Interviewer: The target is phage tail assembly chaperone G from Bacillales.

Its sequence is: MENSIKITLRIKGENKTFINDFVSARVFKNALSLNKHFSEGRDLGDVTTFEKMVEFICMAFDHKFTVEDVWDGLSAAQIQTEPVRIFNEALSLGGLAVKTPPEEGGNEPGE

The starting minibinder is: SEEAERRAQRIKRRLVREFKRLVDRLEEEGVPLERGRRALRRLARRLIRKAKRAGLSQFTINMLKMKLTFMMNGWEIDAQARAAASGEGAAAAR

Structure prediction before any mutation:
């Protein structure tokens, strides 16, 4: 129900929405590892950062689409925001509050 | 444009350093989860405004937002671990 993440990709000229309604512990573990890597690193925002975020998205949706599907299916503007949005939603399902004003994103009181 | 990129990166690094100082202070002082989260969110908003006023591109601002998000998440993970370790006693006292 509220434990889902979703993404819409343009594939073969059509918008297709993918939903993961069971974000696994493996996805959460990978999100934690990436967060540590980027938090401690000096370089951020280059192509390598986006490549790792795209790889994370593919894993988070059980490889229902490829990394190329993400690169081709998101606009230049979307690639700058969608990976972070999905990344933060995956962390939030594990109890980290991210991206919302205080009244929206506070502690997830029970999942 | 190479000069503009270098200036943008210097500004971004300075803002990230300012944010890191607050994260480090909150960790040292053991600030509670909700209070620290509010302080970090407030500073992040201020730093984004500074970046916009300095004329940084939307791309650079988005990258700054991403970096601050990772740093704030890192602090929050540590803060939740501290709360869990002592939260049973602290929650009972509250």
């Amino acid at each position: 129900m509220e434990n889902s993440i979703k993404i819409t990709l343009r594939i073969k000229g059509e918008n297709k929405t993918f939903i993961n309604d069971f974000v696994s512990a493996r996805v959460f573990k990978n999100a934690l590892s990436l967060n540590k890597h980027f938090s401690e690193g000096r370089d951020l925002g280059d192509v390598t950062t986006f490549e790792k975020m795209v790889e994370f998205i593919c894993m988070a949706f059980d490889h229902k689409f490829t990394v190329e599907d993400v690169w081709d299916g998101l606009s230049a503007a979307q690639i700058q925001t969608e990976p972070v949005r999905i990344f933060n939603e995956a962390l939030s399902l594990g109890g980290l509050a991210v991206k919302t004003p205080p009244e929206e994103g506070g502690n997830e009181p029970g999942e | 444009s190479e000069e503009a990129e270098r200036r943008a990166q210097r500004i971004k690094r300075r803002l990230v350093r300012e944010f890191k100082r607050l994260v480090d202070r909150l960790e040292e002082e053991g600030v509670p989860l909700e209070r620290g989260r509010r302080a970090l969110r407030r500073l992040a908003r201020r730093l984004i405004r500074k970046a916009k006023r300095a004329g940084l591109s939307q791309f650079t601002i988005n990258m700054l937002k991403m970096k601050l998000t990772f740093m704030m998440n890192g602090w929050e993970i540590d803060a939740q671990a501290r709360a869990a370790a002592s939260g049973e006693g602290a929650a009972a006292a509250r």

Designer: All structures and binding effects here are computed rather than measured, so they may be mistaken.

Interviewer: What does the binder substitution N73E do?

Designer: Predicted affinity falls. In the binder's third helix, N73 hydrogen-bonds to target N35 and rests against it and L91. Glutamate bonds to target N88 instead, the binder shifts, and contacts with the target's G95 and L96 disappear. A neutral amide can both donate and accept hydrogen bonds, which may suit this spot better than an acid. The starting design remains the reference, our best so far.

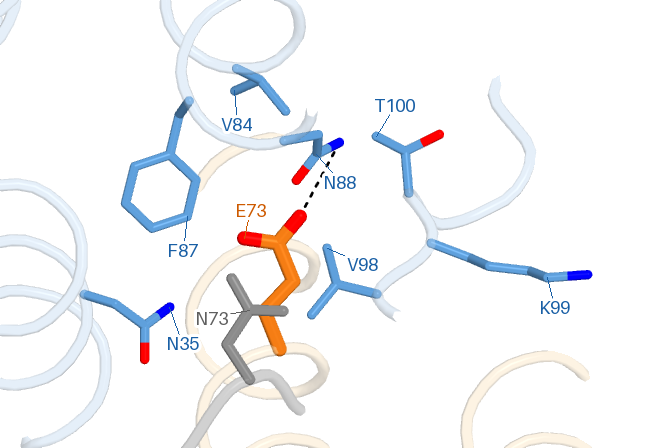
N73E is shown with the old side chain in gray, the new one in orange and target residues, including N35 and N88, in blue. Only one of the repeated predictions is pictured each time, with dashes for its possible hydrogen bonds; the text counts only contacts that most of the models share.

Interviewer: How about K67F, in the same helix?

Designer: That candidate comes out behind in the prediction. The lysine hydrogen-bonds to the target backbone at F38, S39 and G41, where a helix gives way to a loop. Phenylalanine cannot make those bonds and only grazes the target. Exposed carbonyls at a helix end often welcome a positive donor, which probably explains the preference.

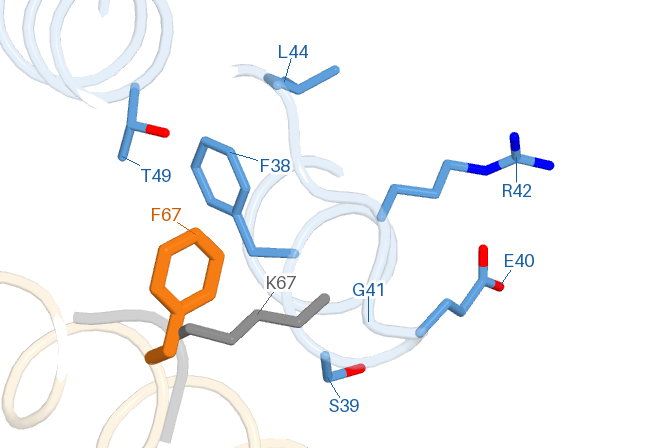
K67F is shown with target F38, S39, G41, R42 and L44.

Interviewer: And E76V?

Designer: Predicted affinity rises, making this the new reference. The glutamate, also in the third helix, lies against target L96 and bonds to the backbone of A97. Valine nestles against A97, while binder Q80 picks up a bond to that backbone. A small nonpolar side chain seems to suit this hydrophobic loop, with a neighbor supplying the hydrogen bond.

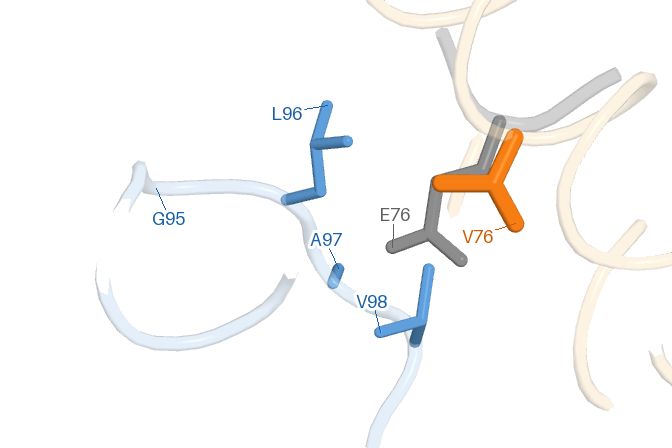
E76V is shown beside target G95, L96, A97 and V98.

Interviewer: With V76 carried forward, what does R41Q do?

Designer: The prediction hardly moves. Arginine, in the binder's second helix, only brushes target K99, T100 and P101, and glutamine only brushes K99. There appears to be little to lose, and the reference keeps R41.

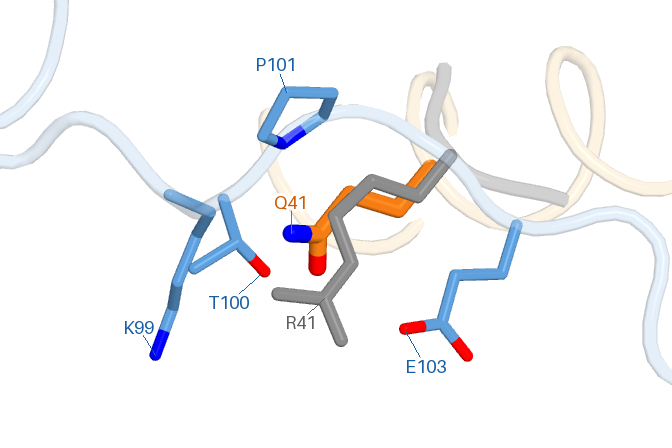
R41Q is shown with target K99, T100, P101 and E103.

Interviewer: What happens with M66V and F70Y together?

Designer: Predicted affinity falls sharply, so neither is kept. Both sit in the third helix. Binder M66 touches target T49, F50 and V84, whereas the shorter valine reaches only V84. Tyrosine retains the phenylalanine's contacts, including target F38, M53 and F87, but brings a hydroxyl into largely nonpolar surroundings. Lost packing or a poorly accommodated hydroxyl could be responsible; this candidate cannot separate them.

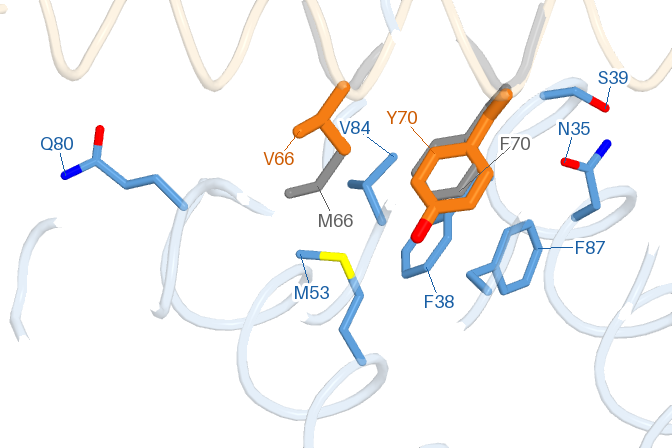
M66V and F70Y are shown with target F38, M53, V84 and F87.

Interviewer: How does K52R fare?

Designer: It comes out about level in the prediction. The lysine, in the second helix, has no lasting target contact, while arginine forms a salt bridge with target E104. An exposed charge pair on a loop may gain little over contact with water. The reference is unchanged.

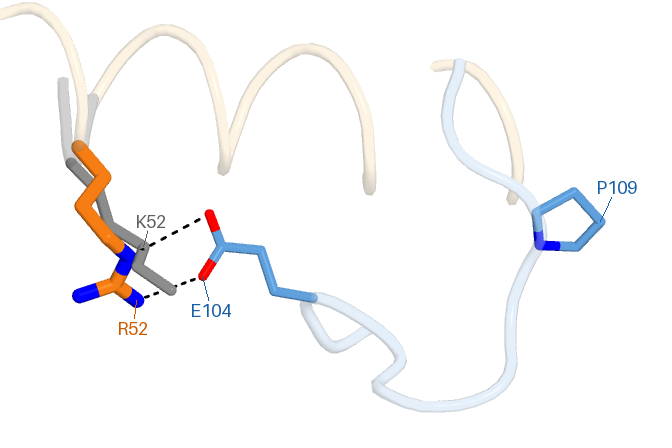
K52R is shown with target E104 and P109.

Interviewer: What about Q80F on the binder?

Designer: Predicted affinity drops, and glutamine stays. From the third helix, it hydrogen-bonds to the target backbone at G95 and A97 while touching L96. Phenylalanine lies against G95 and L96 but gives up the bonds. Hydrophobic as this loop is, its backbone apparently still needs a polar partner.

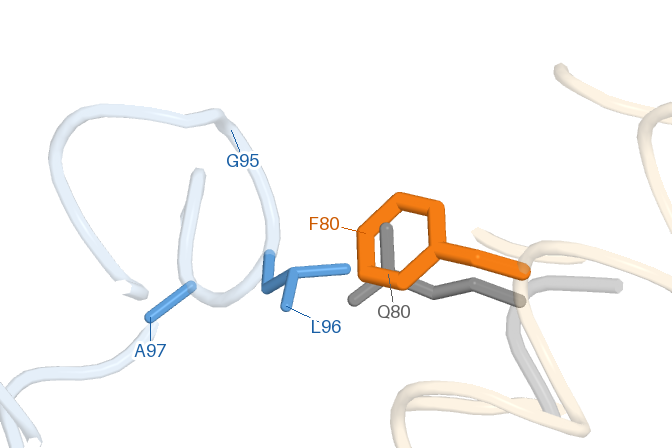
Binder Q80F is shown with target G95, L96 and A97.

Interviewer: Suppose K52R is combined with F59Y?

Designer: The pair comes out ahead in the prediction, and both join the reference. Binder R52 again pairs with target E104. In the third helix, tyrosine preserves the phenylalanine's packing against target D46, F50 and Q80 and adds a hydrogen bond to D46. Since K52R alone changes little, the gain probably comes from F59Y, which adds a donor without sacrificing the ring.

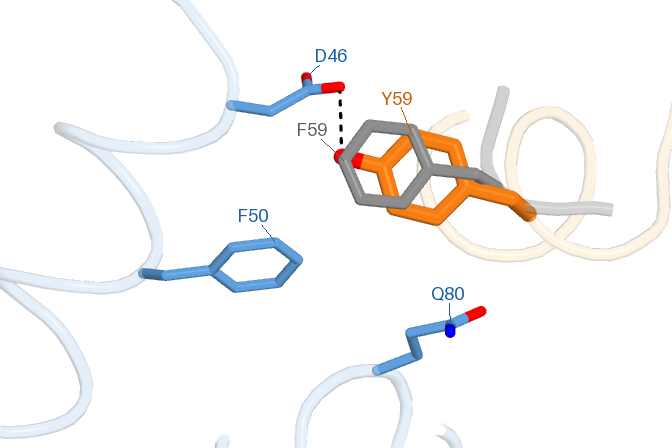
F59Y is shown with target D46, F50 and Q80.

Interviewer: What comes of R49Y with K67E?

Designer: Predicted affinity falls, and both are dropped. In the second helix, R49 bonds to the backbone of target E104, whereas tyrosine rests on G105 and G106. Binder K67 bonds to the backbone of target F38 and S39; glutamate bonds to that of L44 instead and sits near the negative D43. Binder Y59 also loses its bond to target D46. Repulsion and lost bonds are plausible causes, but neither substitution can be singled out.

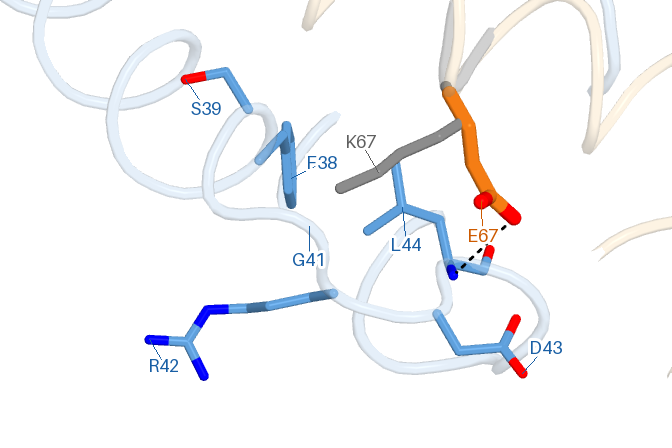
K67E is shown with target F38, S39, D43 and L44.

Interviewer: And M66F by itself?

Designer: It finishes behind the reference in the prediction. Here the methionine only skims target T49, F50 and Q80, while phenylalanine presses against F50, Q80 and V84. Binder M63 loses its contact with target Q80, but the contacts don't clearly explain the decline. Perhaps a rigid ring fits less easily than a flexible chain.

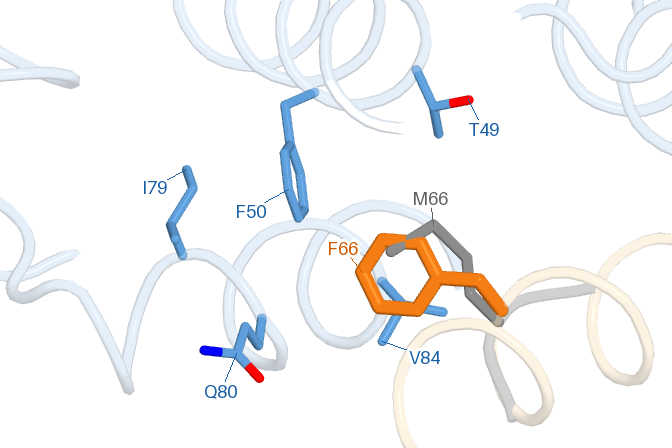
M66F is shown with target T49, F50, Q80 and V84.

Interviewer: What does R41Q do on the current reference?

Designer: Again, predicted affinity is about the same. The arginine now touches target K99 and bonds to the backbone of T100, while glutamine makes only glancing contact with K99. Some binder contacts with target E104 vanish too, suggesting that these loop interactions contribute little. R41 stays.

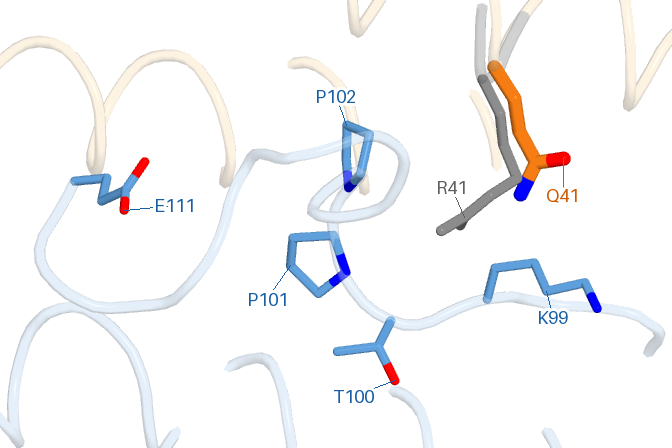
R41Q is shown with target K99, T100, P101 and P102.

Interviewer: How do I48E and F70I do together?

Designer: They come out far behind in the prediction and are discarded. Binder I48, in the second helix, leans on target P102 and E104, but glutamate finds no stable partner. Isoleucine at binder position 70 keeps the backbone bond to target N35 and contacts with F38, S39 and M53, yet no longer reaches F87. Either loss of packing could matter, and their shares are unknown.

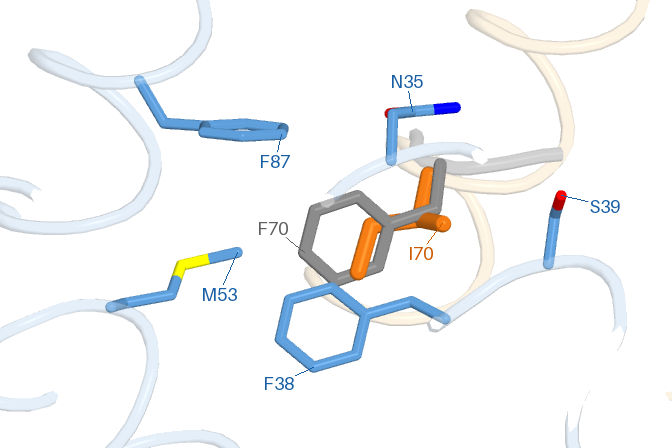
F70I is shown with target N35, F38, S39, M53 and F87.

Interviewer: What about V16I?

Designer: There is no appreciable change in the prediction. Neither side chain at this first-helix position makes sustained contact with the target, so the extra carbon presumably has nothing to offer the interface. The reference keeps valine.

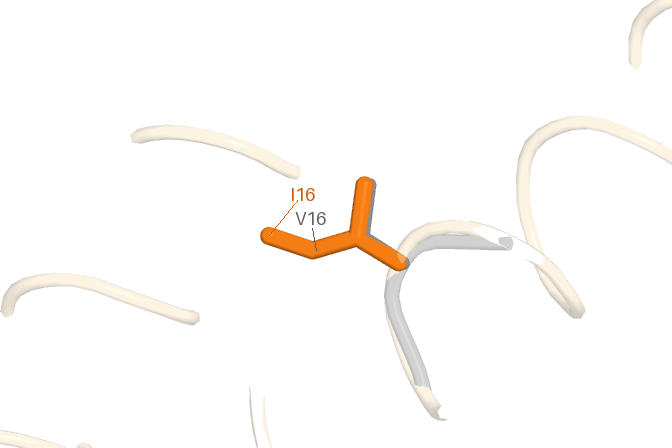
V16I is shown with no target residue close enough to draw.

Interviewer: And K65R?

Designer: Predicted affinity holds roughly steady. The third-helix lysine forms a salt bridge with target E103, while arginine merely grazes P101 and P102. Losing that bridge seems to cost little, much as gaining one with target E104 brings little. K65 stays.

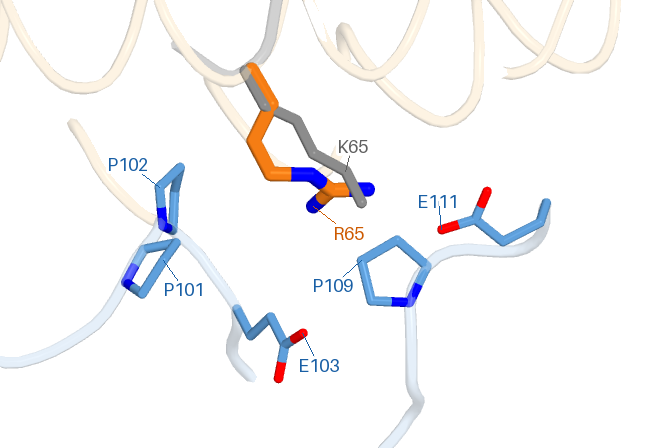
K65R is shown with target P101, P102 and E103.

Interviewer: How does M72F fare?

Designer: Predicted affinity rises, and this candidate becomes the reference. The methionine, in the third helix, scarcely reaches target P102, whereas phenylalanine sits against it. Aromatic rings often pair well with proline rings, a likely source of the gain. Binder R41 also moves its contacts from target K99 toward P101 and P102, so the loop's wider fit may contribute.

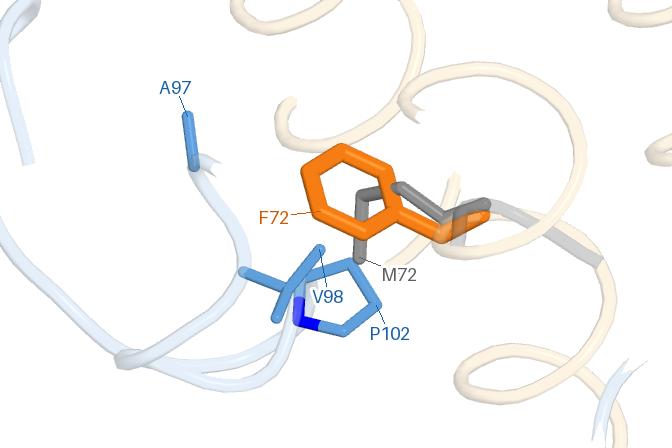
M72F is shown with target A97, V98 and P102.

Interviewer: With F72 in place, what does Y59H do?

Designer: It comes out behind in the prediction, so tyrosine stays. Tyrosine bonds to target D46 and lies against D46, F50 and Q80; histidine retains only a faint touch on Q80. The binder also shifts, and its R41 loses contacts with the target loop. The smaller ring probably cannot supply both the packing and the reach to D46.

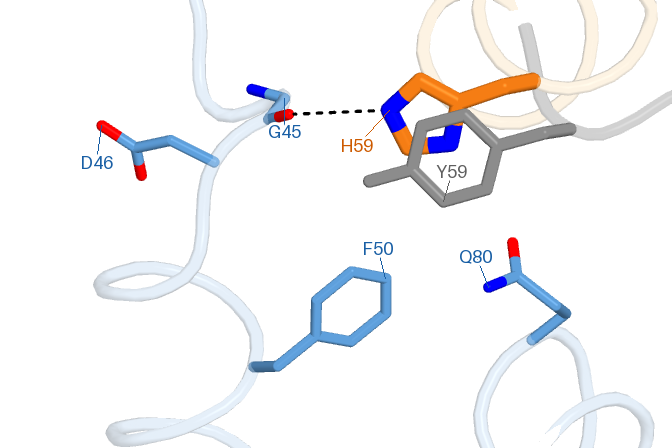
Y59H is shown with target G45, D46, F50 and Q80.

Interviewer: What about Q80I on the binder?

Designer: Predicted affinity falls, leaving the reference as it is. Isoleucine keeps the contact with target L96 but loses glutamine's bonds to the backbone of G95 and A97. Both an aromatic and a branched replacement now trail glutamine, which points to hydrogen bonding as this position's job.

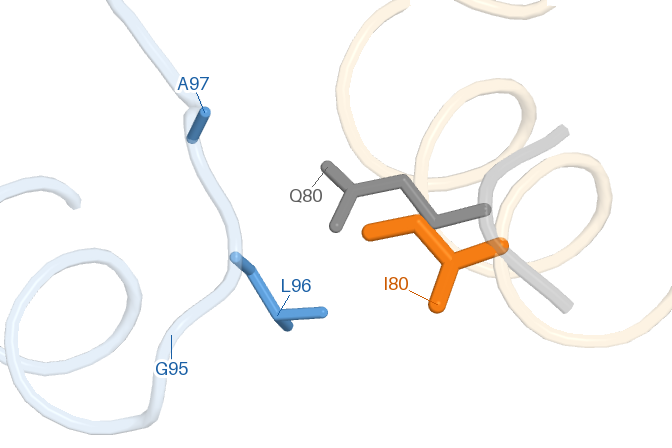
Binder Q80I is shown with target G95, L96 and A97.

Interviewer: Which design is best overall?

Designer: The one carrying K52R, F59Y, M72F and E76V. It comes out far ahead of the start in the prediction, and its interface is modelled with confidence.

Its sequence is: SEEAERRAQRIKRRLVREFKRLVDRLEEEGVPLERGRRALRRLARRLIRKARRAGLSQYTINMLKMKLTFMFNGWVIDAQARAAASGEGAAAAR

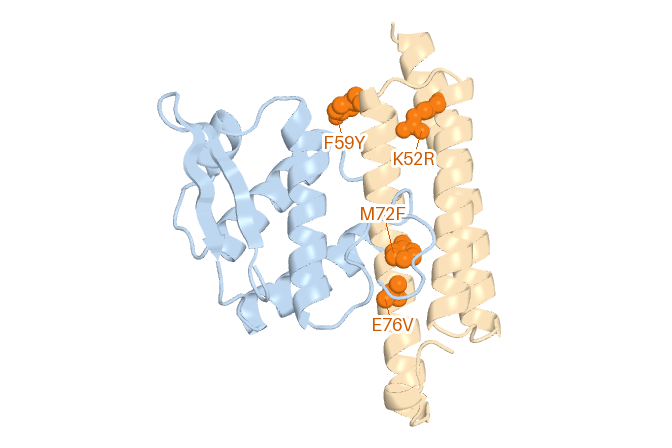
The final complex is shown with the target in pale blue, the binder in pale orange and side chains that differ from the start as orange spheres.

Interviewer: So what does this target want from a binder?

Designer: The predictions favor an interface carried mainly by the binder's third helix, mixing nonpolar packing with well-placed hydrogen bonds. For packing, they favor tyrosine at binder position 59, against target F50 and bonded to D46, phenylalanine at 72 against target P102, and a small nonpolar valine at 76 beside target A97. Flexible methionine is preferred to phenylalanine at binder position 66. Binder F70, among target F38, M53 and F87, looks worth preserving, although both large predicted losses involving it include another substitution.

On the polar side, they favor binder K67 for the backbone at target F38 and S39, binder N73 for target N35, and binder Q80 for the backbone at target G95 and A97. They argue against trading the donors at binder positions 67 and 80 for hydrophobic groups, putting an acid at 73, or shrinking the ring at 59. Salt bridges to the target's E103 and E104 appear to add little predicted affinity on their own.